The target was a JAB domain-containing protein from the DPANN group of archaea.

Target sequence: MPRRITKVTIGEEAFIMMIAGAAEVYDKETYGLLIGRRRRNDYLVQYAVPHQTTRRYTYGVQITPKHEKKLLQTINFFKGYKYMGEFHSHPNDACILSKQDRKDMIESPLGVSIVIRIDRHDSYLKWKYDEKDKCLYGSIDDSYYIEVKAYRRDDTGKRIRKLRLNCPFIKKLNNRVKRVYPGFFEKPK

Its site combined a largely hydrophobic surface of helix and strand with polar loops and nearby lysines. The binder, a 67-residue miniprotein, met it with its second and third helices.

Starting binder sequence: SELKKLIERKIKKQKEDFIKNGDNGKLMLAQVQLVLLIIESDDMSEEEKDEAIDKVIEEFEKIRKLR

Computed backbone of the complex, before any changes:
Amino acid sequence: MPRRITKVTIGEEAFIMMIAGAAEVYDKETYGLLIGRRRRNDYLVQYAVPHQTTRRYTYGVQITPKHEKKLLQTINFFKGYKYMGEFHSHPNDACILSKQDRKDMIESPLGVSIVIRIDRHDSYLKWKYDEKDKCLYGSIDDSYYIEVKAYRRDDTGKRIRKLRLNCPFIKKLNNRVKRVYPGFFEKPK
Amino acid sequence: SELKKLIERKIKKQKEDFIKNGDNGKLMLAQVQLVLLIIESDDMSEEEKDEAIDKVIEEFEKIRKLR
């Protein structure tokens, strides 16, 4: 029997691309798409492709149905890759879905939504996963504090559900922080 | 146009890279990035975008077949 997938695994390249996109325009929301595949036990996000602008696509204005179809077909032609959803950043704001984000997901449920909080920060934080909040968090050097959450519409189509995150790459990042800054700071509130 | 020249330059680079590495993931990523660049252009009509996207798809098909 197929079972409900409740976990997102973020690959190294996808993680770097999302964070680089958010940091490049750190005072504006960054948007992009997620590419990967559905596995038996998780959604694997292998790539994240930032939009060239900091704009959310307004359907029918920035992207037509015809162009969207061609974009999705482009991804699907490559064996092992599918459109997985979208991501966006919240500079200096909570890592939660807005009312509009929730409405968009319920009305057009194209996949997983990854939300990234990015704040200016002046200390190092070890990357950790908060099981209660289903939130991956840490820092980029002593410059940016990052929170990451994943969401999906549930099977009823009426509610948004948080997914558990797994990011194997954070072990590499934590090894670097441990060598330079052996202390550990708590997740900011 | 400047955008058309940029697209041609990026396609040439991806051809050279793919010949060396055969990395379908990177090729797919480059193709998606170019299509997004075209979609987001303010300097192209919808017909020009449509033609440019078709051209990118066609050129990347040729590159994929080199290996």

All structures and outcomes here were computed, not measured. Each variant was compared with the parent sequence, the best design up to that point.

The first variant was p.Val35Tyr + p.Leu36Val. Both original residues lay in binder helix 2 against target Leu71, and Leu36 also touched target Leu33. The pair appeared to impair predicted binding. Tyr35 reached target Lys70, Leu71 and Thr74, hydrogen bonding to the threonine, but Val36 touched only target His51, and binder Asp50 lost its salt bridge to target Lys70. Shortening residue 36 may have cost more than the ring added.

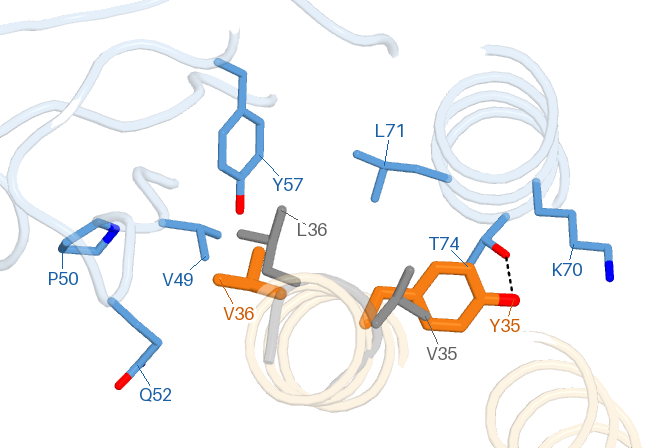
Edits p.Val35Tyr + p.Leu36Val near target Val49, Lys70, Leu71 and Thr74, with old side chains gray, new ones orange and target residues blue. Here and below, any dashes link polar atoms that lie close in one sampled model; the description keeps to bonds found in a majority of the models.

Next came p.Asn24Arg + p.Val35Thr + p.Glu40Leu + p.Ile53Ser. Binder Asn24 grazed target Phe78, Val35 met target Leu71, and Ile53, in helix 3, lay against target His67 and Lys70. Glu40 hydrogen bonded to the target's Tyr57 and the backbone of its Gln52 and Thr53. Predicted binding was greatly diminished, and no reliable complex emerged. Leucine cannot make those hydrogen bonds, while threonine and serine put hydroxyls at nonpolar contacts; either could have contributed.

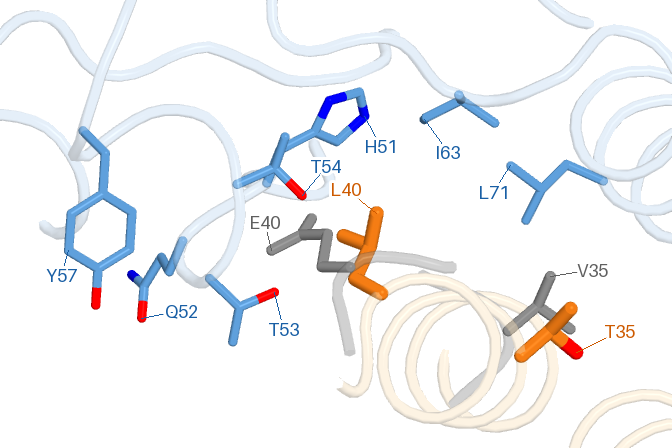
Edits p.Val35Thr + p.Glu40Leu with target Gln52, Thr53, Tyr57 and Leu71.

In p.Gly25Leu + p.Leu29Trp + p.Ile53Glu + p.Ile57Arg, the replaced Leu29 had rested on target Met17 and Tyr47, and Ile53 on target His67 and Lys70. Gly25 had brushed target Tyr47 and Tyr81, and Ile57 target Thr74. The modeled complex appeared far less stable than the parent's, with no dependable placement of the binder. Crowding in helix 2 and new charges in helix 3 were both plausible causes.

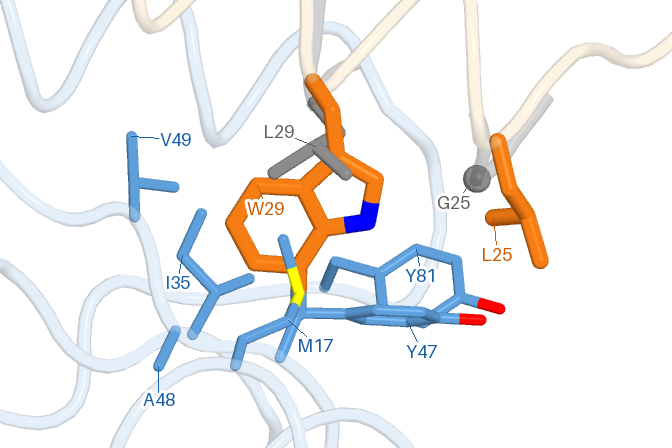
Edits p.Gly25Leu + p.Leu29Trp with target Met17, Tyr47 and Tyr81.

The variant p.Leu27Ile + p.Asp54Asn changed a helix 2 leucine touching target Phe78 and a helix 3 aspartate paired with target Lys70. Modeling suggested that the binder lost affinity. Ile27 still met the phenylalanine, while Asn54 offered the lysine only a neutral hydrogen bond. The missing charge was the likelier cause, although neither edit was tried alone.

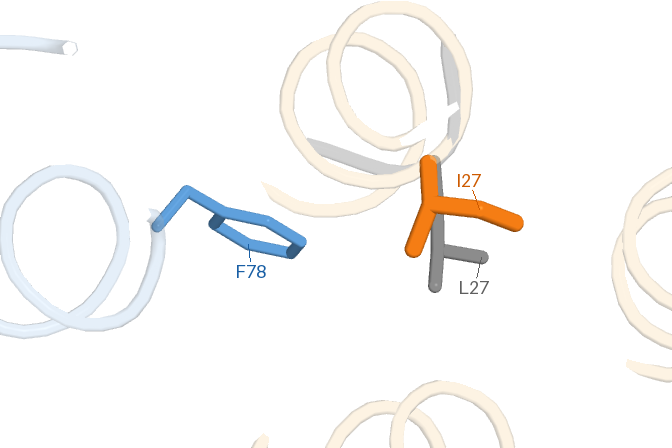
Edit p.Leu27Ile beside target Phe78.

Then came p.Gln31Ile + p.Leu36Met + p.Ile39Leu + p.Asp54Ser. On the target, Gln31 had touched Thr74 and Phe78, Leu36 had met Leu33 and Leu71, Ile39 had met Ile63 and His67, and Asp54 had paired with Lys70. These edits appeared to weaken predicted binding. Ile31 kept the same partners, Met36 added target Val49 and His51, and Leu39 exchanged target Ile63 for Leu71. Ser54 made no lasting contact, and binder Leu29, Val32 and Leu37 lost some packing. The result again hinted that the acid at 54 mattered.

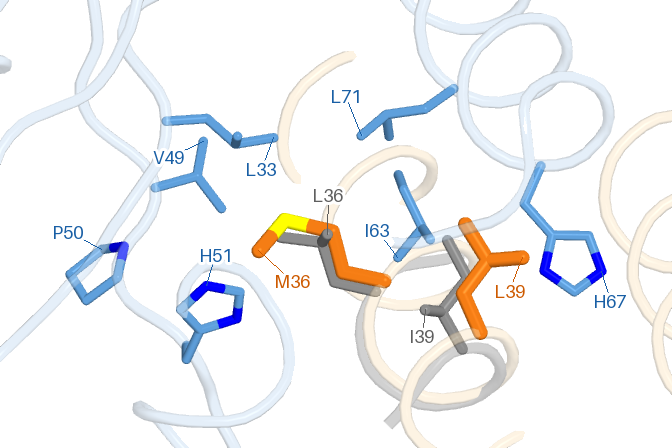
Edits p.Leu36Met + p.Ile39Leu among target Leu33, Val49, His51, Ile63, His67 and Leu71.

The edits p.Asn24Trp + p.Leu27Phe replaced helix 2 residues that bordered target Phe78, the asparagine only lightly. The mutant's predicted binding was diminished. Both rings met Phe78, but binder Arg64 left it and binder Val32 lost target Ile75. The added bulk may have disturbed neighboring packing.

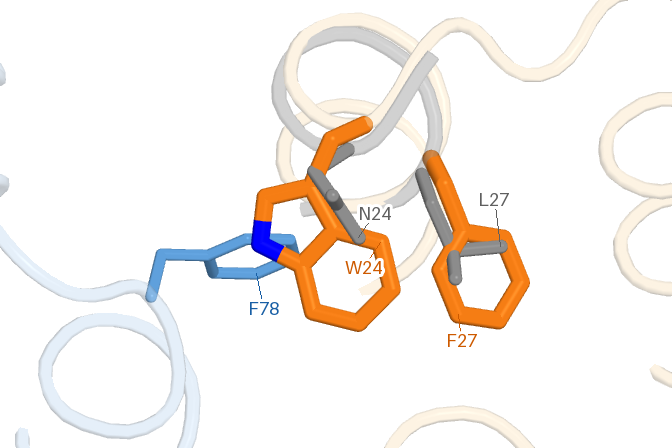
Edits p.Asn24Trp + p.Leu27Phe around target Phe78.

With p.Glu40Ala + p.Asp50Asn, two binder acids were removed. Glu40 had bonded to the target loop at Gln52 and Thr53, and Asp50 had formed salt bridges with target Lys66 and Lys70. The predicted complex appeared much less stable, and its arrangement was uncertain. Alanine cannot reach the loop in the same way and asparagine lacks the charge, so either loss could have been responsible.

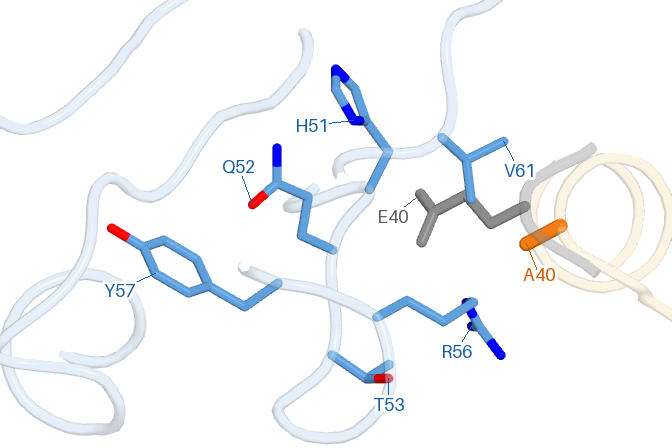
Edit p.Glu40Ala with target His51, Gln52, Thr53 and Tyr57.

The variant p.Gly25Met + p.Met28Leu + p.Val32Leu + p.Ile39Gln ran along helix 2. On the target, Gly25 had skimmed Tyr47 and Tyr81; Met28 had nestled among Ile35, Tyr47, Phe78 and Tyr81; Val32 had met Ile35, Val49 and Ile75; and Ile39 had met Ile63 and His67. Modeling suggested a large loss of affinity and found no convincing binding mode. This face probably needed closely fitting shapes as well as hydrophobicity.

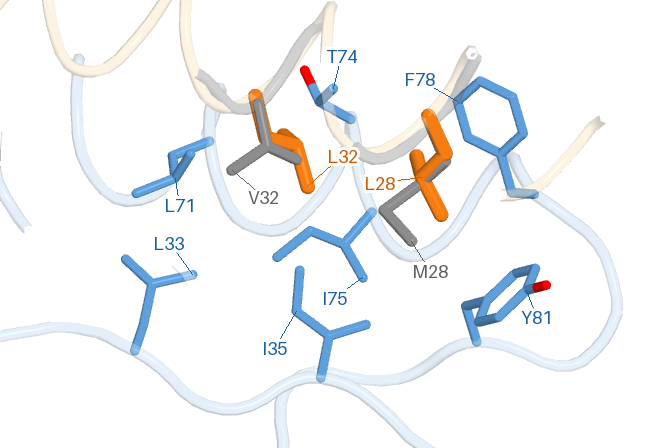
Edits p.Met28Leu + p.Val32Leu, overlaid on the parent's pose, with target Ile35, Ile75, Phe78 and Tyr81.

Next was p.Val35Leu + p.Glu46Leu. Val35 had touched target Leu71, while Glu46, in helix 3, had only skirted target Thr64 and His67. The pair appeared to improve predicted binding and became the parent sequence. Leu35 covered target Thr74 as well as Leu71, and Leu46 stayed peripheral. Binder Asn24 and Arg64 gained packing on target Phe78 and Phe77 respectively, though Asp50 lost its salt bridge to target Lys70. A modestly longer aliphatic side chain at 35 probably fitted the target helix better, but the edits were not separated.

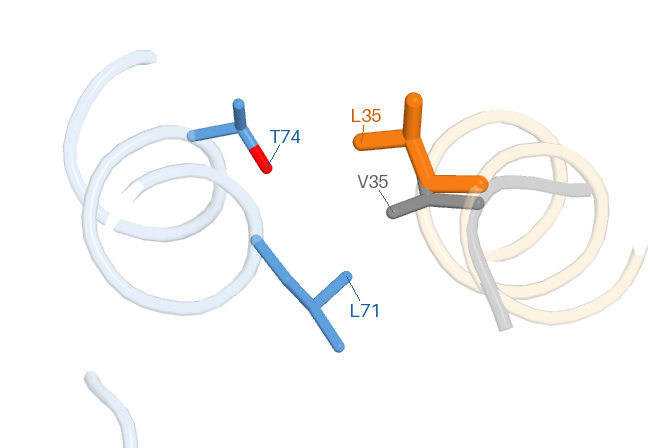
Edit p.Val35Leu against target Leu71 and Thr74.

On this parent, p.Ile39Trp + p.Leu46Val replaced an isoleucine lying against target Ile63, His67 and Leu71, along with the peripheral leucine. Predicted binding was sharply diminished. Trp39 kept those partners and added target Glu68, Val46 lost touch with the target, and binder Asn24 left target Phe78. The contacts did not explain so large a drop, though the indole may have been too bulky.

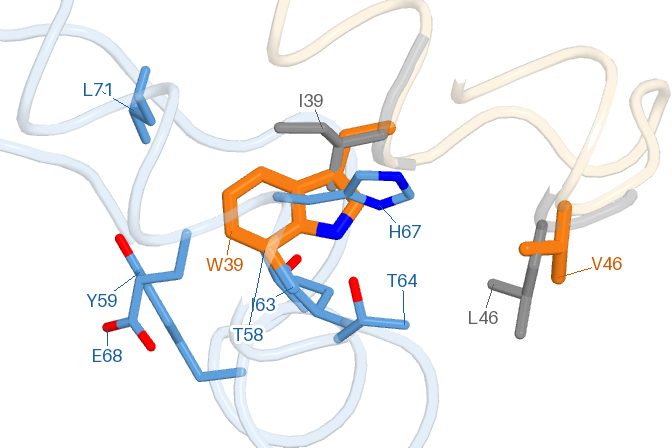
Edits p.Ile39Trp + p.Leu46Val near target Ile63, Thr64, His67, Glu68 and Leu71.

In p.Asp42Glu + p.Asp50Leu, the original Asp42, in a binder loop, had grazed target Arg55. Asp50 had held a salt bridge to target Lys66 and a hydrogen bond to target His67. The modeled complex appeared far less stable than the parent's. Glu42 found no steady partner, and Leu50 lay against target Lys66, His67 and Lys70 without polar bonds. As with asparagine earlier, removing the acid probably left this basic patch poorly matched.

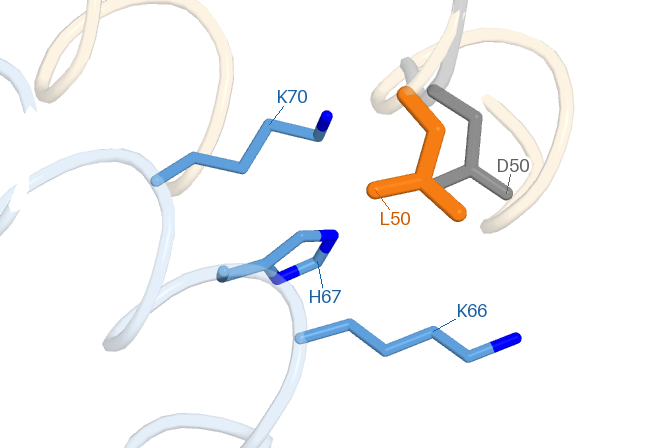
Edit p.Asp50Leu with target Lys66, His67 and Lys70.

The variant p.Asn24Ala + p.Glu61Gln changed an asparagine resting on target Phe78 and a helix 3 glutamate with no consistent contact. Modeling suggested that the binder roughly retained its affinity, and the parent stayed. Ala24 scarcely reached Phe78, while Gln61 met target Phe77. These changes were either minor or offset each other.

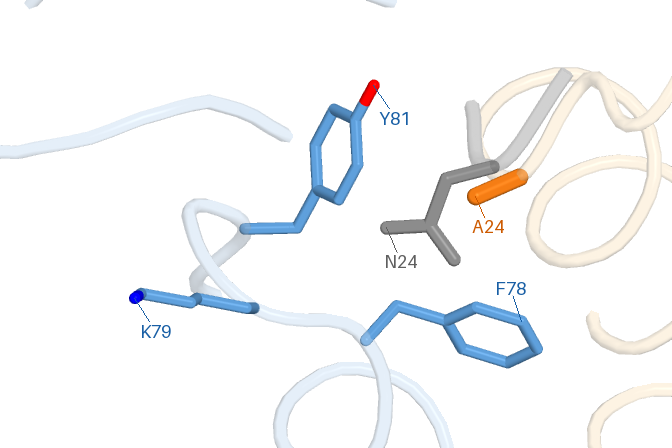
Edit p.Asn24Ala near target Phe78, Lys79 and Tyr81.

In p.Gln14Glu + p.Glu61Gln, neither original residue, in helices 1 and 3, had steadily touched the target. The pair appeared to have little effect on predicted binding and was not kept. Glu14 made no lasting contact, and Gln61 again met target Phe77, while binder Arg64 left it. That new contact seemed to add little overall.

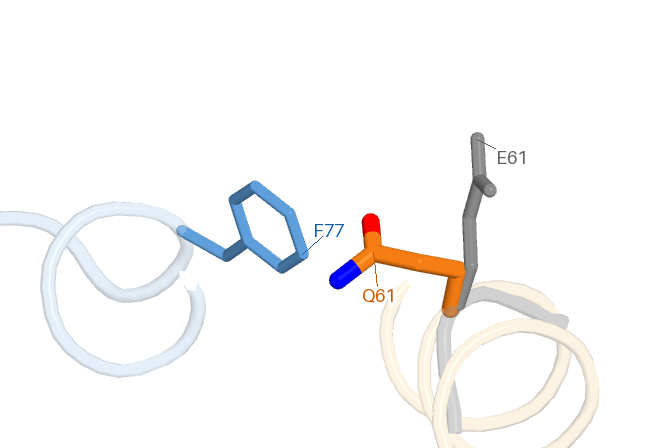
Edit p.Glu61Gln beside target Phe77.

Then came p.Val32Phe + p.Glu40His. Val32 had sat among target Ile35, Val49, Leu71 and Ile75, and Glu40 had hydrogen bonded to target His51 and the backbone of target Gln52 and Thr53. Predicted binding fell steeply, with no trustworthy complex. Phenylalanine may have overfilled the valine's space, and histidine was probably a poor substitute for a carboxylate.

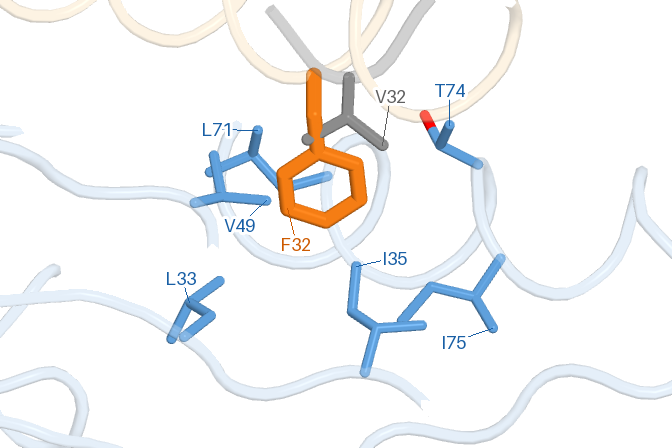
Edit p.Val32Phe among target Ile35, Val49, Leu71 and Ile75.

The variant p.Gln31Ala + p.Leu35Ile + p.Asp42Lys + p.Glu61Gln spanned the interface. On the target, Gln31 had touched Phe78, Leu35 had covered Leu71 and Thr74, and Asp42 had grazed Arg55; Glu61 had no steady partner. The predicted complex appeared more stable than the parent's, and these edits were kept. Ala31 and the binder's new Ile35 preserved their predecessors' contacts, Lys42 reached target Val61, and Gln61 met target Phe77. Alanine's preference for helices or the lysine's reach may have helped, but no single edit could be credited.

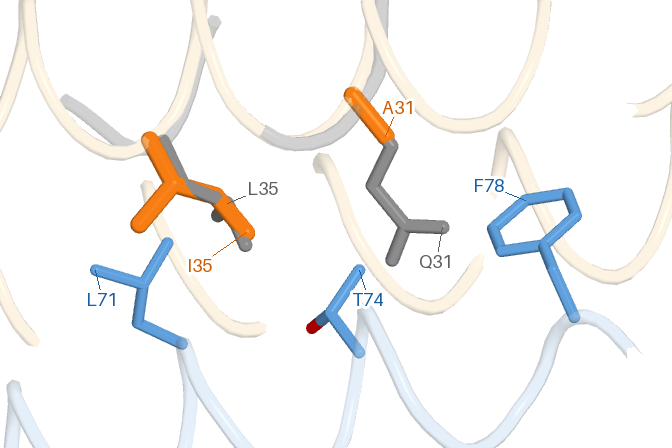
Edits p.Gln31Ala + p.Leu35Ile with target Leu71, Thr74 and Phe78.

That design was the best overall, with a confidently modeled interface and predicted binding far better than at the start. It carried p.Gln31Ala + p.Val35Ile + p.Asp42Lys + p.Glu46Leu + p.Glu61Gln.

Final binder sequence: SELKKLIERKIKKQKEDFIKNGDNGKLMLAAVQLILLIIESKDMSLEEKDEAIDKVIEEFQKIRKLR

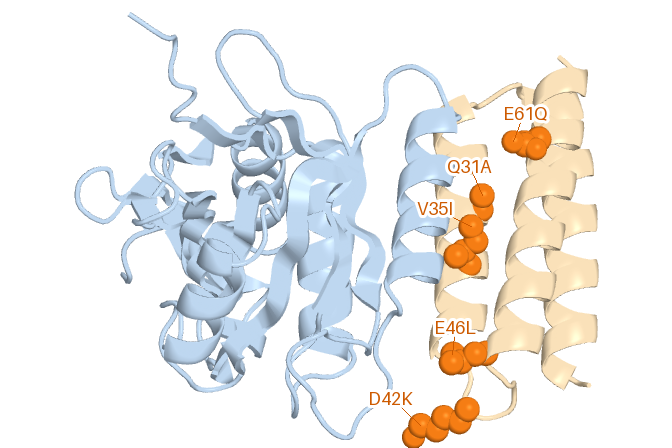
The final complex, with the target pale blue, the binder pale orange and side chains that differ from the start as orange spheres.

Because edits always came in groups, the lessons for individual positions remained inferences. The predictions favored a closely fitted hydrophobic face on binder helix 2: Met28 and Leu29 near target Tyr47, a small Val32 against target Val49 and Ile75, isoleucine or leucine at 35 over target Leu71 and Thr74, and medium aliphatic side chains at 36 and 39.

Around that face they favored acids, with binder Glu40 bonding to the backbone of target Gln52 and Thr53, and binder Asp50 and Asp54 facing target Lys66 and Lys70. Binder Ile53 was best left hydrophobic, whereas positions 14 and 61 seemed tolerant. The predictions argued against removing those acids, enlarging binder Gly25 or Val32, or adding aromatic bulk along helix 2, even where it made new contacts.